# Antibody swaps against a Morganella DeoR family regulator

The target is a DeoR family transcriptional regulator from Morganella, possibly just one domain of it: MNPIKRKEYILDLLNQQGEVSVQDLADTLNVTSETIRRDLSILEKEGEIIKIHGGAKKKKRERKSDVEVKSVRSGVENG

The starting antibody Fv, numbered sequentially along each chain, is: VH: QVQLQESGPGLVKPSETLSLTCTVSGGSISNGFYQYTWIRQSPGKGLEWIGHILYRWDAFYNPSLKSRLTISIDTSKTQFSLKLSSVTAADTAIYYCVRKDGPEREEIWGQGTMVTVSS VL: DIQMTQSPSSLSASVGDRVTITCQASQDVDIPSNWYQQKPGKAPKLLIYDTTKLATGVPSRFSGSGSGTDFTFTISSLQPEDIATYFCQHLFDGLMAFGGGTKVEIK

Predicted starting complex, target first:
Amino acid sequence: MNPIKRKEYILDLLNQQGEVSVQDLADTLNVTSETIRRDLSILEKEGEIIKIHGGAKKKKRERKSDVEVKSVRSGVENG
Amino acid sequence: QVQLQESGPGLVKPSETLSLTCTVSGGSISNGFYQYTWIRQSPGKGLEWIGHILYRWDAFYNPSLKSRLTISIDTSKTQFSLKLSSVTAADTAIYYCVRKDGPEREEIWGQGTMVTVSS
Amino acid sequence: DIQMTQSPSSLSASVGDRVTITCQASQDVDIPSNWYQQKPGKAPKLLIYDTTKLATGVPSRFSGSGSGTDFTFTISSLQPEDIATYFCQHLFDGLMAFGGGTKVEIK
Repeated sequence: MNPIKRKEYILDLLNQQGEVSVQDLADTLNVTSETIRRDLSILEKEGEIIKIHGGAKKKKRERKSDVEVKSVRSGVENG
Repeated sequence: QVQLQESGPGLVKPSETLSLTCTVSGGSISNGFYQYTWIRQSPGKGLEWIGHILYRWDAFYNPSLKSRLTISIDTSKTQFSLKLSSVTAADTAIYYCVRKDGPEREEIWGQGTMVTVSS
Repeated sequence: DIQMTQSPSSLSASVGDRVTITCQASQDVDIPSNWYQQKPGKAPKLLIYDTTKLATGVPSRFSGSGSGTDFTFTISSLQPEDIATYFCQHLFDGLMAFGGGTKVEIK
């Protein structure tokens, strides 16, 4: 399996689930847990994910429009 | 309950394309952790993995079949499909569709459908 | 690609016998093996995954072991309902390969 495409799929699963385990990824992609751990280390160094014990979670995306939207919604959610 | 059912012609002429569809009822076809799989078994022989597809991603093919093989998902019909071109008598087999949940170690198999390649 | 050589192709044993089936991968891989049971007229059923682990509902008389290229499946005490063909499966780099199968019969 192409390592670049494998890492893209890991990111897609994180977008769907928010958090995935090393074992779940290994079982889904038919590769070793060691292979997944290497992929997650690379993705963390690239700033794409947050590594956690035994897995990874989605990195919160900072957007400039989020700041503007949050300001408006902060006024609404002030209750 | 989730059920898988293979459908397609039971007889295919040599050199034509074998086309099979697996209908998934009672469950999701949009789960990214499921492998939507085709496996075949020749009469009196062992099992052969044909390939599988992950939702919204690439298919994985047995290298011996890759040049003739396409696997796809149709989410609107809750189906996944197999096309095998240029068939010969060696492609005569029972074809199974399988949904594999790798994380949960659960597999759901269809009943199998016999496909004969003959004139 | 990976080829699996499974031995023996068939065997006969008495009820209560210990049965051993072996599977050899064509390459040294760190990816574990799976084992399937297929009873006559039925689809295969997963028995052993990750080389040693029992699938849900599988009796404890079934076991698996091995590493590298050499894997073993054992039935500790053969029962009449264990008449079946058994297959090893190896997963490698997103791909799958099955062994040729072992038909188990009762003497």

Every structure and outcome here is a computed prediction, with no experiment to confirm it.

## 1. Heavy-chain p.Gly32Val + p.Phe33Leu + p.Pro103Asn

In CDR-H1, the Gly32 backbone hydrogen-bonds to target Tyr9, and Phe33 lies against target Leu13, Gln17 and Thr28. In CDR-H3, Pro103 meets target Asp24. Is the variant predicted to bind more or less avidly than the starting design, our first incumbent?

Less avidly, and no reliable pose emerges. Leucine may cover the helical surface less well than a ring, though any of these swaps could be responsible.

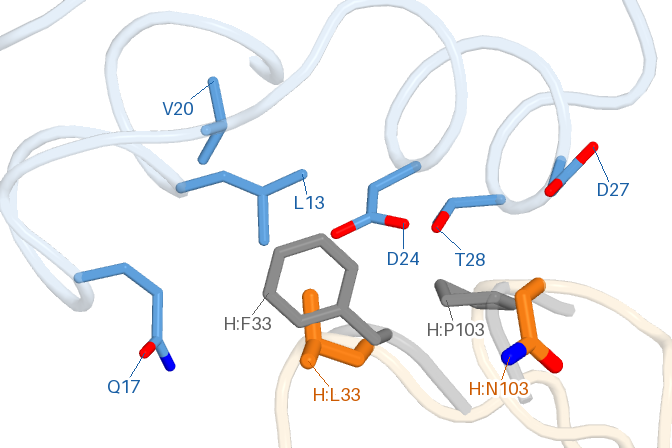
Heavy-chain p.Phe33Leu + p.Pro103Asn overlaid on the incumbent's pose near target Leu13, Asp24 and Thr28, with old side chains gray, new ones orange and target residues blue. Here and below, any dashes link polar atoms that lie close in one sampled model; the discussion ignores those that don't recur across predictions.

## 2. Heavy-chain p.Gln35Gly + p.Leu54Met + p.Trp57Ile

Gln35, in CDR-H1, hydrogen-bonds to target Asn30 and the Thr28 backbone. In CDR-H2, Leu54 rests on target Tyr9, while Trp57 spans Lys5, Arg6 and Tyr9. Should this variant be a priority to make?

No, predicted binding falls, and its placement is uncertain. Losing both the glutamine amide and tryptophan's broad face is a plausible cause.

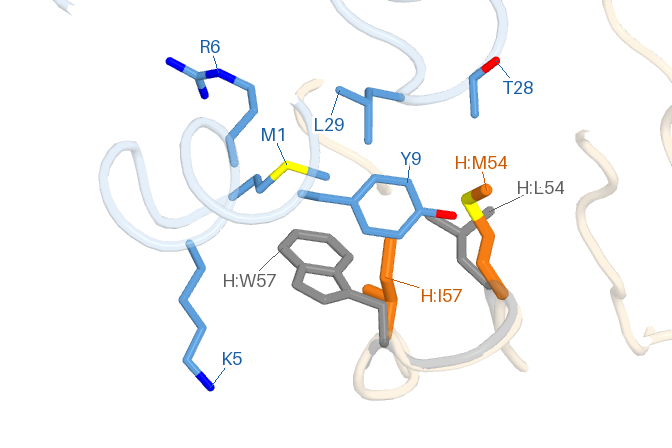
Heavy-chain p.Trp57Ile + p.Leu54Met overlaid on the incumbent's pose near target Lys5, Arg6 and Tyr9.

## 3. Heavy-chain p.Phe33Tyr + p.Trp57Arg + light-chain p.Asp93Gly

Phe33 and Trp57 cover the target's helices, and Asp93, in CDR-L3, hydrogen-bonds to the backbone of target Met1. Would these swaps strengthen the modelled grip?

No, they weaken it, leaving no trustworthy pose. One suspect is arginine, whose positive charge would face target Lys5 and Arg6.

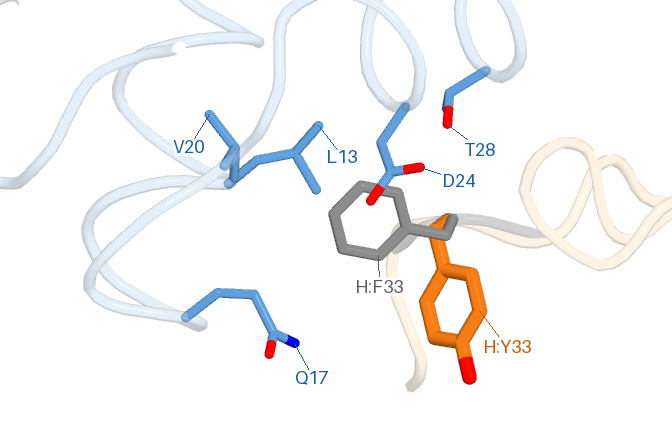
Heavy-chain p.Phe33Tyr overlaid on the incumbent's pose near target Leu13, Gln17 and Thr28.

## 4. Heavy-chain p.Gln35Asp + p.Tyr55Thr

Gln35 bonds to target Thr28 and Asn30, whereas Tyr55, in CDR-H2, only grazes target Tyr9. How would you characterise the predicted effect?

Unfavourable: binding suffers and the docking is unresolved. Aspartate is shorter than glutamine and cannot normally donate a hydrogen bond to a backbone carbonyl, which may matter here.

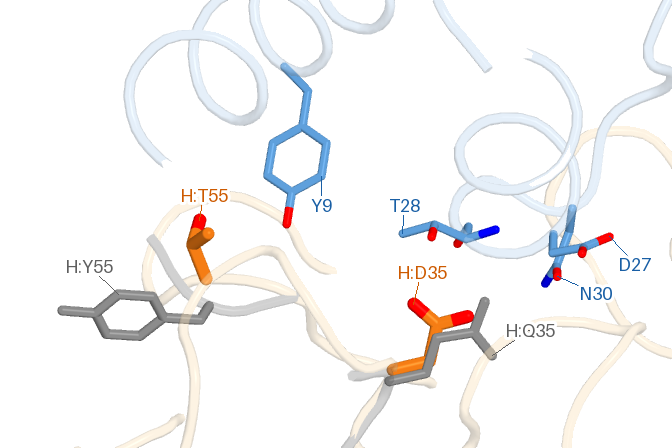
Heavy-chain p.Gln35Asp + p.Tyr55Thr overlaid on the incumbent's pose near target Tyr9, Thr28 and Asn30.

## 5. Heavy-chain p.Leu54Ser + p.Phe60Leu

These CDR-H2 residues make nonpolar contacts, Leu54 with target Tyr9 and Phe60 with target Met1. What's the predicted binding outcome?

A reduction, without a dependable structure. Both replacements are smaller, and polar serine seems a poor partner for the tyrosine ring.

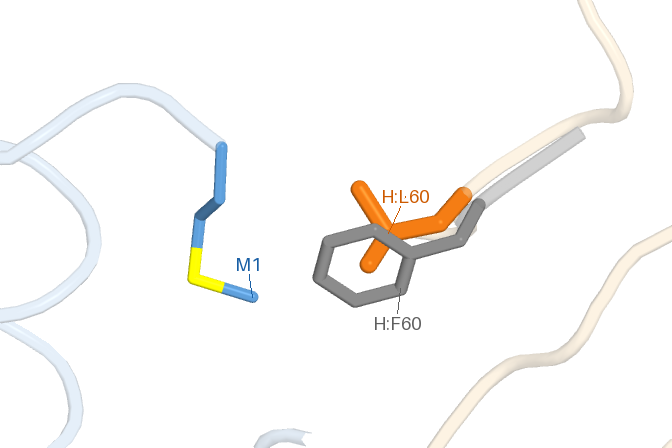
Heavy-chain p.Phe60Leu overlaid on the incumbent's pose beside target Met1.

## 6. Heavy-chain p.Gln35Thr + p.Gly102Arg

Gln35 reaches target Thr28 and Asn30, and Gly102, in CDR-H3, brushes target Asp27. Should we expect more or less avid binding?

Less avid, with no settled pose. Threonine may fall short of glutamine's partners, and arginine may be too bulky despite the nearby acid.

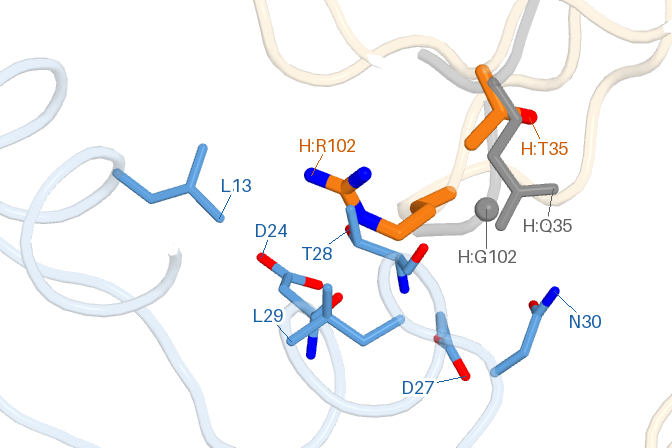
Heavy-chain p.Gly102Arg + p.Gln35Thr overlaid on the incumbent's pose near target Asp27, Thr28 and Asn30.

## 7. Heavy-chain p.Phe33Met + p.Leu54Asn + p.Arg56Ser

Phe33 sits on target Leu13, Gln17 and Thr28, and Leu54 on Tyr9. Arg56, in CDR-H2, forms a salt bridge with target Asp12. Does this combination deserve priority?

No, computed binding drops and the pose is unclear. A ring, a nonpolar contact and a charge disappear together, so blame is hard to assign.

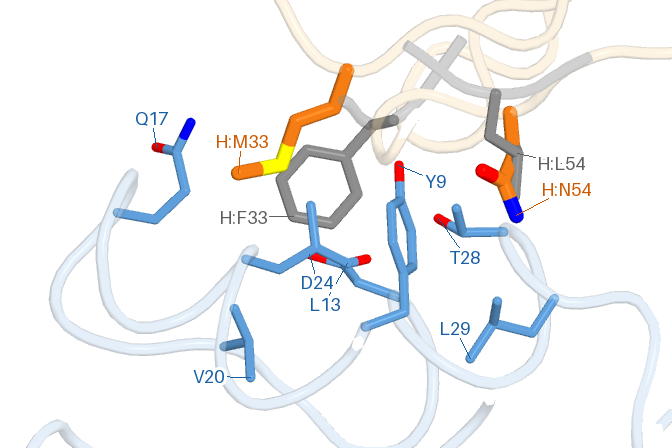
Heavy-chain p.Phe33Met + p.Leu54Asn overlaid on the incumbent's pose near target Tyr9, Leu13 and Thr28.

## 8. Heavy-chain p.Gln35Arg + p.Leu54Ile + light-chain p.Gly94Lys

Gln35 and the backbone of Gly94, in CDR-L3, both hydrogen-bond to target Asn30, while Leu54 touches target Tyr9. Would the predicted grip tighten?

No, it loosens, and no convincing complex forms. Long, charged side chains might crowd the Asn30 loop.

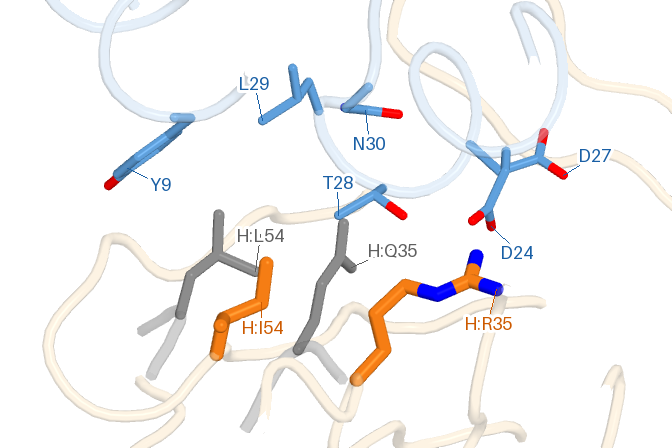
Heavy-chain p.Gln35Arg + p.Leu54Ile near target Tyr9, Thr28 and Asn30.

## 9. Heavy-chain p.Asp58Gly + p.Phe60Ile

In CDR-H2, Asp58 forms a salt bridge with target Lys5, and Phe60 leans on target Met1. What kind of effect is predicted?

Neutral: binding is about the same, so the incumbent stays. The pose shifts, however. Gly58 has no lasting contact, and Ile60 meets target Leu29 and Asn30. Heavy-chain Phe33 trades target Gln17 and Thr28 for Tyr9, Asp12 and Gln16, while heavy-chain Gly32 loses its hydrogen bond. Gains and losses seem to cancel.

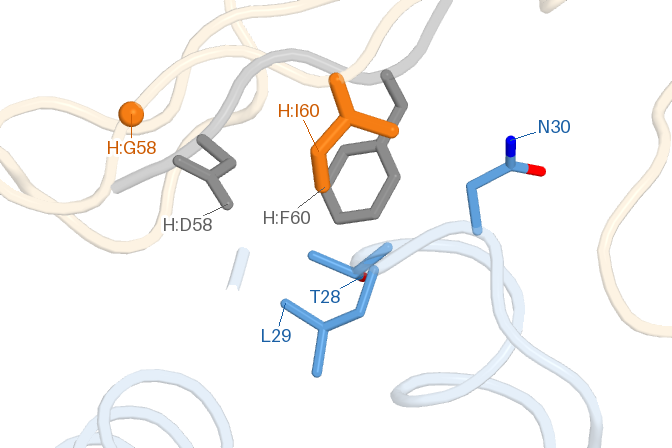
Heavy-chain p.Phe60Ile + p.Asp58Gly, with the incumbent overlaid on the new pose, near target Thr28, Leu29 and Asn30.

## 10. Heavy-chain p.Phe33Thr + p.Asp58Trp + light-chain p.Asp93Met

Phe33 covers target Leu13, Gln17 and Thr28, Asp58 pairs with Lys5, and Asp93 bonds to Met1. What happens to predicted binding?

It declines, and the placement is unreliable. Threonine probably cannot fill the ring's space, although the other swaps may contribute.

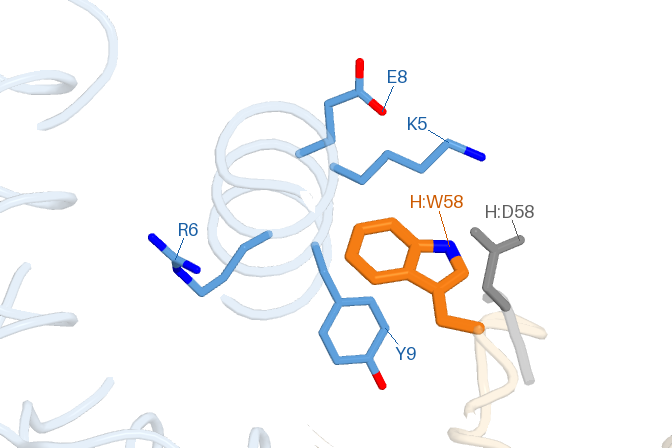
Heavy-chain p.Asp58Trp overlaid on the incumbent's pose near target Lys5, Arg6, Glu8 and Tyr9.

## 11. Heavy-chain p.Gly32Leu + p.Gly102Pro

Gly32 offers only a backbone hydrogen bond to target Tyr9, and Gly102 hardly reaches target Asp27. Is the variant predicted to bind more or less avidly?

Far more avidly, and it becomes the incumbent. Leu32 keeps the backbone bond, adds another to target Gln16, and nestles against Tyr9, Asp12 and Leu13. Pro102 presses on target Asp27 and Thr28. Heavy-chain Asn31 gains a hydrogen bond to target Gln16, while heavy-chain Asp58 loses its salt bridge. Both swaps cover surface that glycine left open, a likely source of the gain, though their shares cannot be separated.

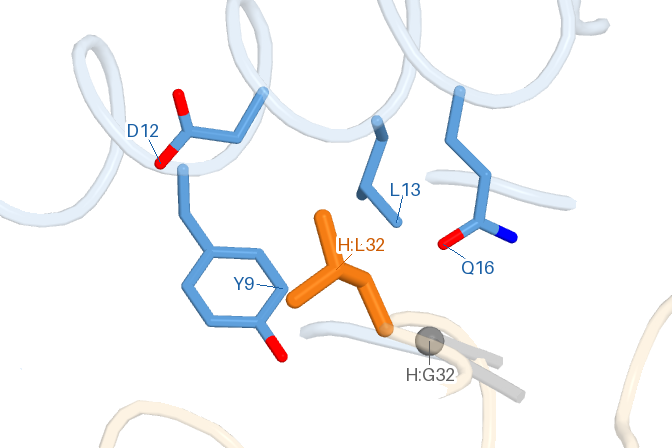
Heavy-chain p.Gly32Leu near target Tyr9, Asp12, Leu13 and Gln16.

## 12. Heavy-chain p.Leu32Phe + p.Phe33Tyr + p.Phe60Val

In the new incumbent, Leu32 lies on target Tyr9, Asp12 and Leu13; Phe33 on Leu13, Gln17, Val20 and Thr28; and Phe60 on Leu29 and Asn30. Is this variant one to prioritize?

No, predicted binding falls sharply, with no credible pose. Phenylalanine may be too large for leucine's niche, or valine too small at position 60.

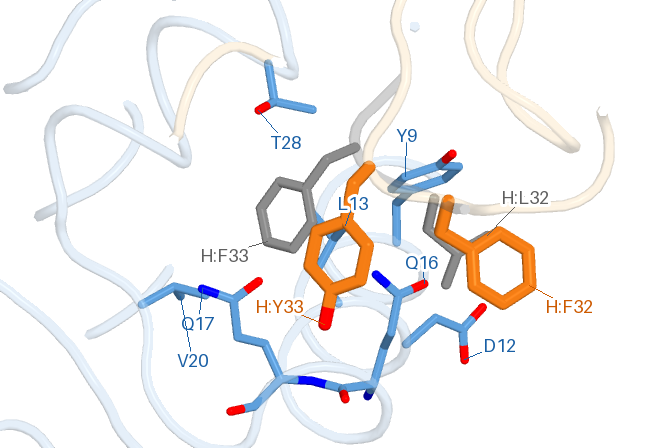
Heavy-chain p.Leu32Phe + p.Phe33Tyr overlaid on the incumbent's pose near target Tyr9, Leu13 and Gln17.

## 13. Heavy-chain p.Leu32Ser + p.His52Ser

Leu32 combines nonpolar contact with backbone bonds to target Tyr9 and Gln16. His52, in CDR-H2, skims target Asn30. Would these swaps firm up the modelled grip?

No, they weaken it greatly. Ser52 still skims Asn30, and Ser32 still hydrogen-bonds to Tyr9 and Gln16, but leucine's packing is gone. Heavy-chain Asn31 and Gln35 also lose bonds, and the returning salt bridge to target Lys5 does not compensate. This suggests that position 32 needs nonpolar bulk, though it is not changed alone.

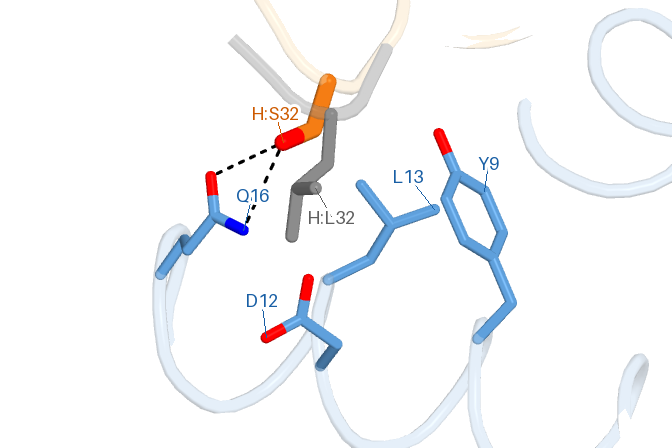
Heavy-chain p.Leu32Ser near target Tyr9, Asp12, Leu13 and Gln16.

## 14. Heavy-chain p.Phe33Tyr + p.Pro102Gly + p.Pro103Lys

Phe33 contacts target Leu13, Gln17, Val20 and Thr28. Pro102 rests on target Asp27 and Thr28, and Pro103 on Asp24. How is the predicted effect best described?

Favourable: binding improves, and this variant takes over as incumbent, retaining Leu32. Tyr33 exchanges Val20 for Asp24, Gly102 makes only glancing contact, and Lys103 lies against Asp24. Heavy-chain Ser30 replaces Asn31 in bonding to target Gln16, Trp57 reaches target Leu29, and Asp58 regains target Lys5.

A hydroxyl and a positive charge may suit this acidic patch, although Lys103 shows no salt bridge. Tyr33 also appears in the unsuccessful trials 3 and 12, so either its companions there are at fault or its value depends on context.

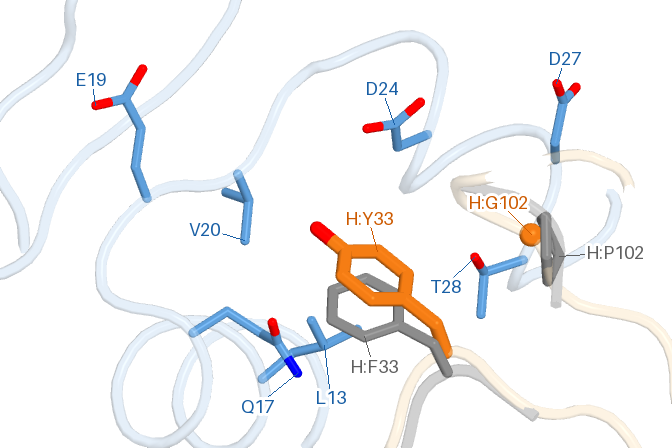
Heavy-chain p.Phe33Tyr + p.Pro102Gly near target Leu13, Gln17, Asp24, Asp27 and Thr28.

## 15. Heavy-chain p.Arg56Met + p.Gly102Ile + p.Arg105Ala

Arg56 now just grazes target Tyr9 and Asp12, and Gly102 grazes Asp24, Asp27 and Thr28. Arg105, in CDR-H3, forms salt bridges with target Asp24 and Asp27. What's the expected binding outcome?

A large reduction, with no well-defined pose. Removing arginine's charge pairing is the likeliest cause, though isoleucine may also crowd the loop.

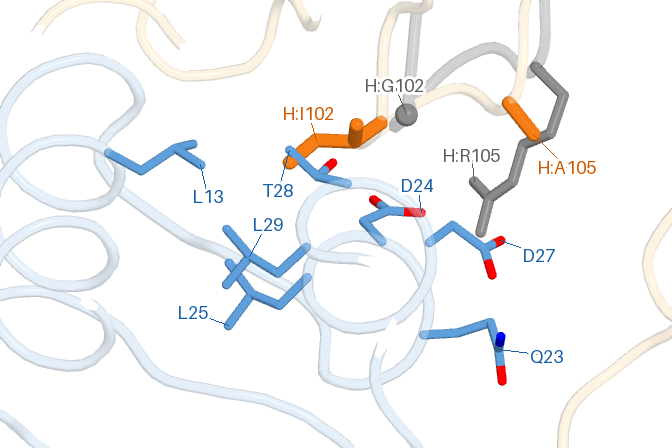
Heavy-chain p.Gly102Ile + p.Arg105Ala overlaid on the incumbent's pose near target Asp24, Asp27 and Thr28.

## What this target wants

The best design comes from trial 14 and carries heavy-chain p.Gly32Leu + p.Phe33Tyr + p.Pro103Lys. It is predicted to bind far better than the start, through a confidently modelled interface.

Its sequence is: VH: QVQLQESGPGLVKPSETLSLTCTVSGGSISNLYYQYTWIRQSPGKGLEWIGHILYRWDAFYNPSLKSRLTISIDTSKTQFSLKLSSVTAADTAIYYCVRKDGKEREEIWGQGTMVTVSS VL: DIQMTQSPSSLSASVGDRVTITCQASQDVDIPSNWYQQKPGKAPKLLIYDTTKLATGVPSRFSGSGSGTDFTFTISSLQPEDIATYFCQHLFDGLMAFGGGTKVEIK

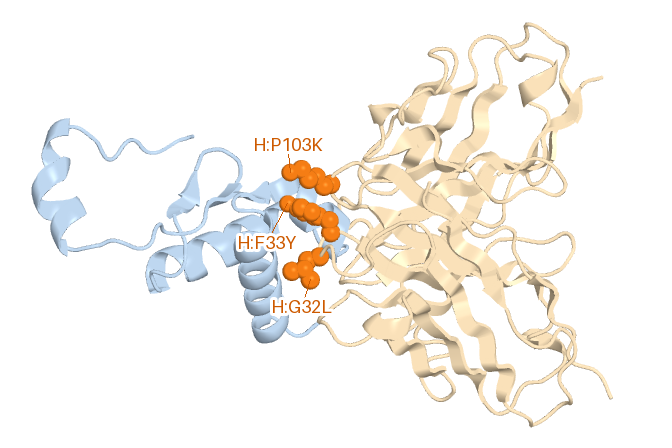
The final complex, with the target pale blue, the binder pale orange and side chains that differ from the start as orange spheres.

Since swaps always come in groups, preferences at single positions are inferences. Along the target helix bearing Tyr9 and Leu13, the predictions favor heavy-chain leucine at 32, an aromatic ring at 33, leucine at 54 and tryptophan at 57. Opposite target Asp24 and Asp27, they favor heavy-chain Arg105 and accommodate Lys103, with glycine or proline at 102. At target Asn30, they favor keeping the hydrogen bonds from heavy-chain Gln35 and the backbone of light-chain residues 93 to 95. The salt bridges from heavy-chain Arg56 and Asp58 look more dispensable.

On the heavy chain, the predictions argue against serine or phenylalanine at 32, nonaromatic residues at 33, bulky side chains at 102, and replacing Gln35, Leu54, Trp57 or Arg105.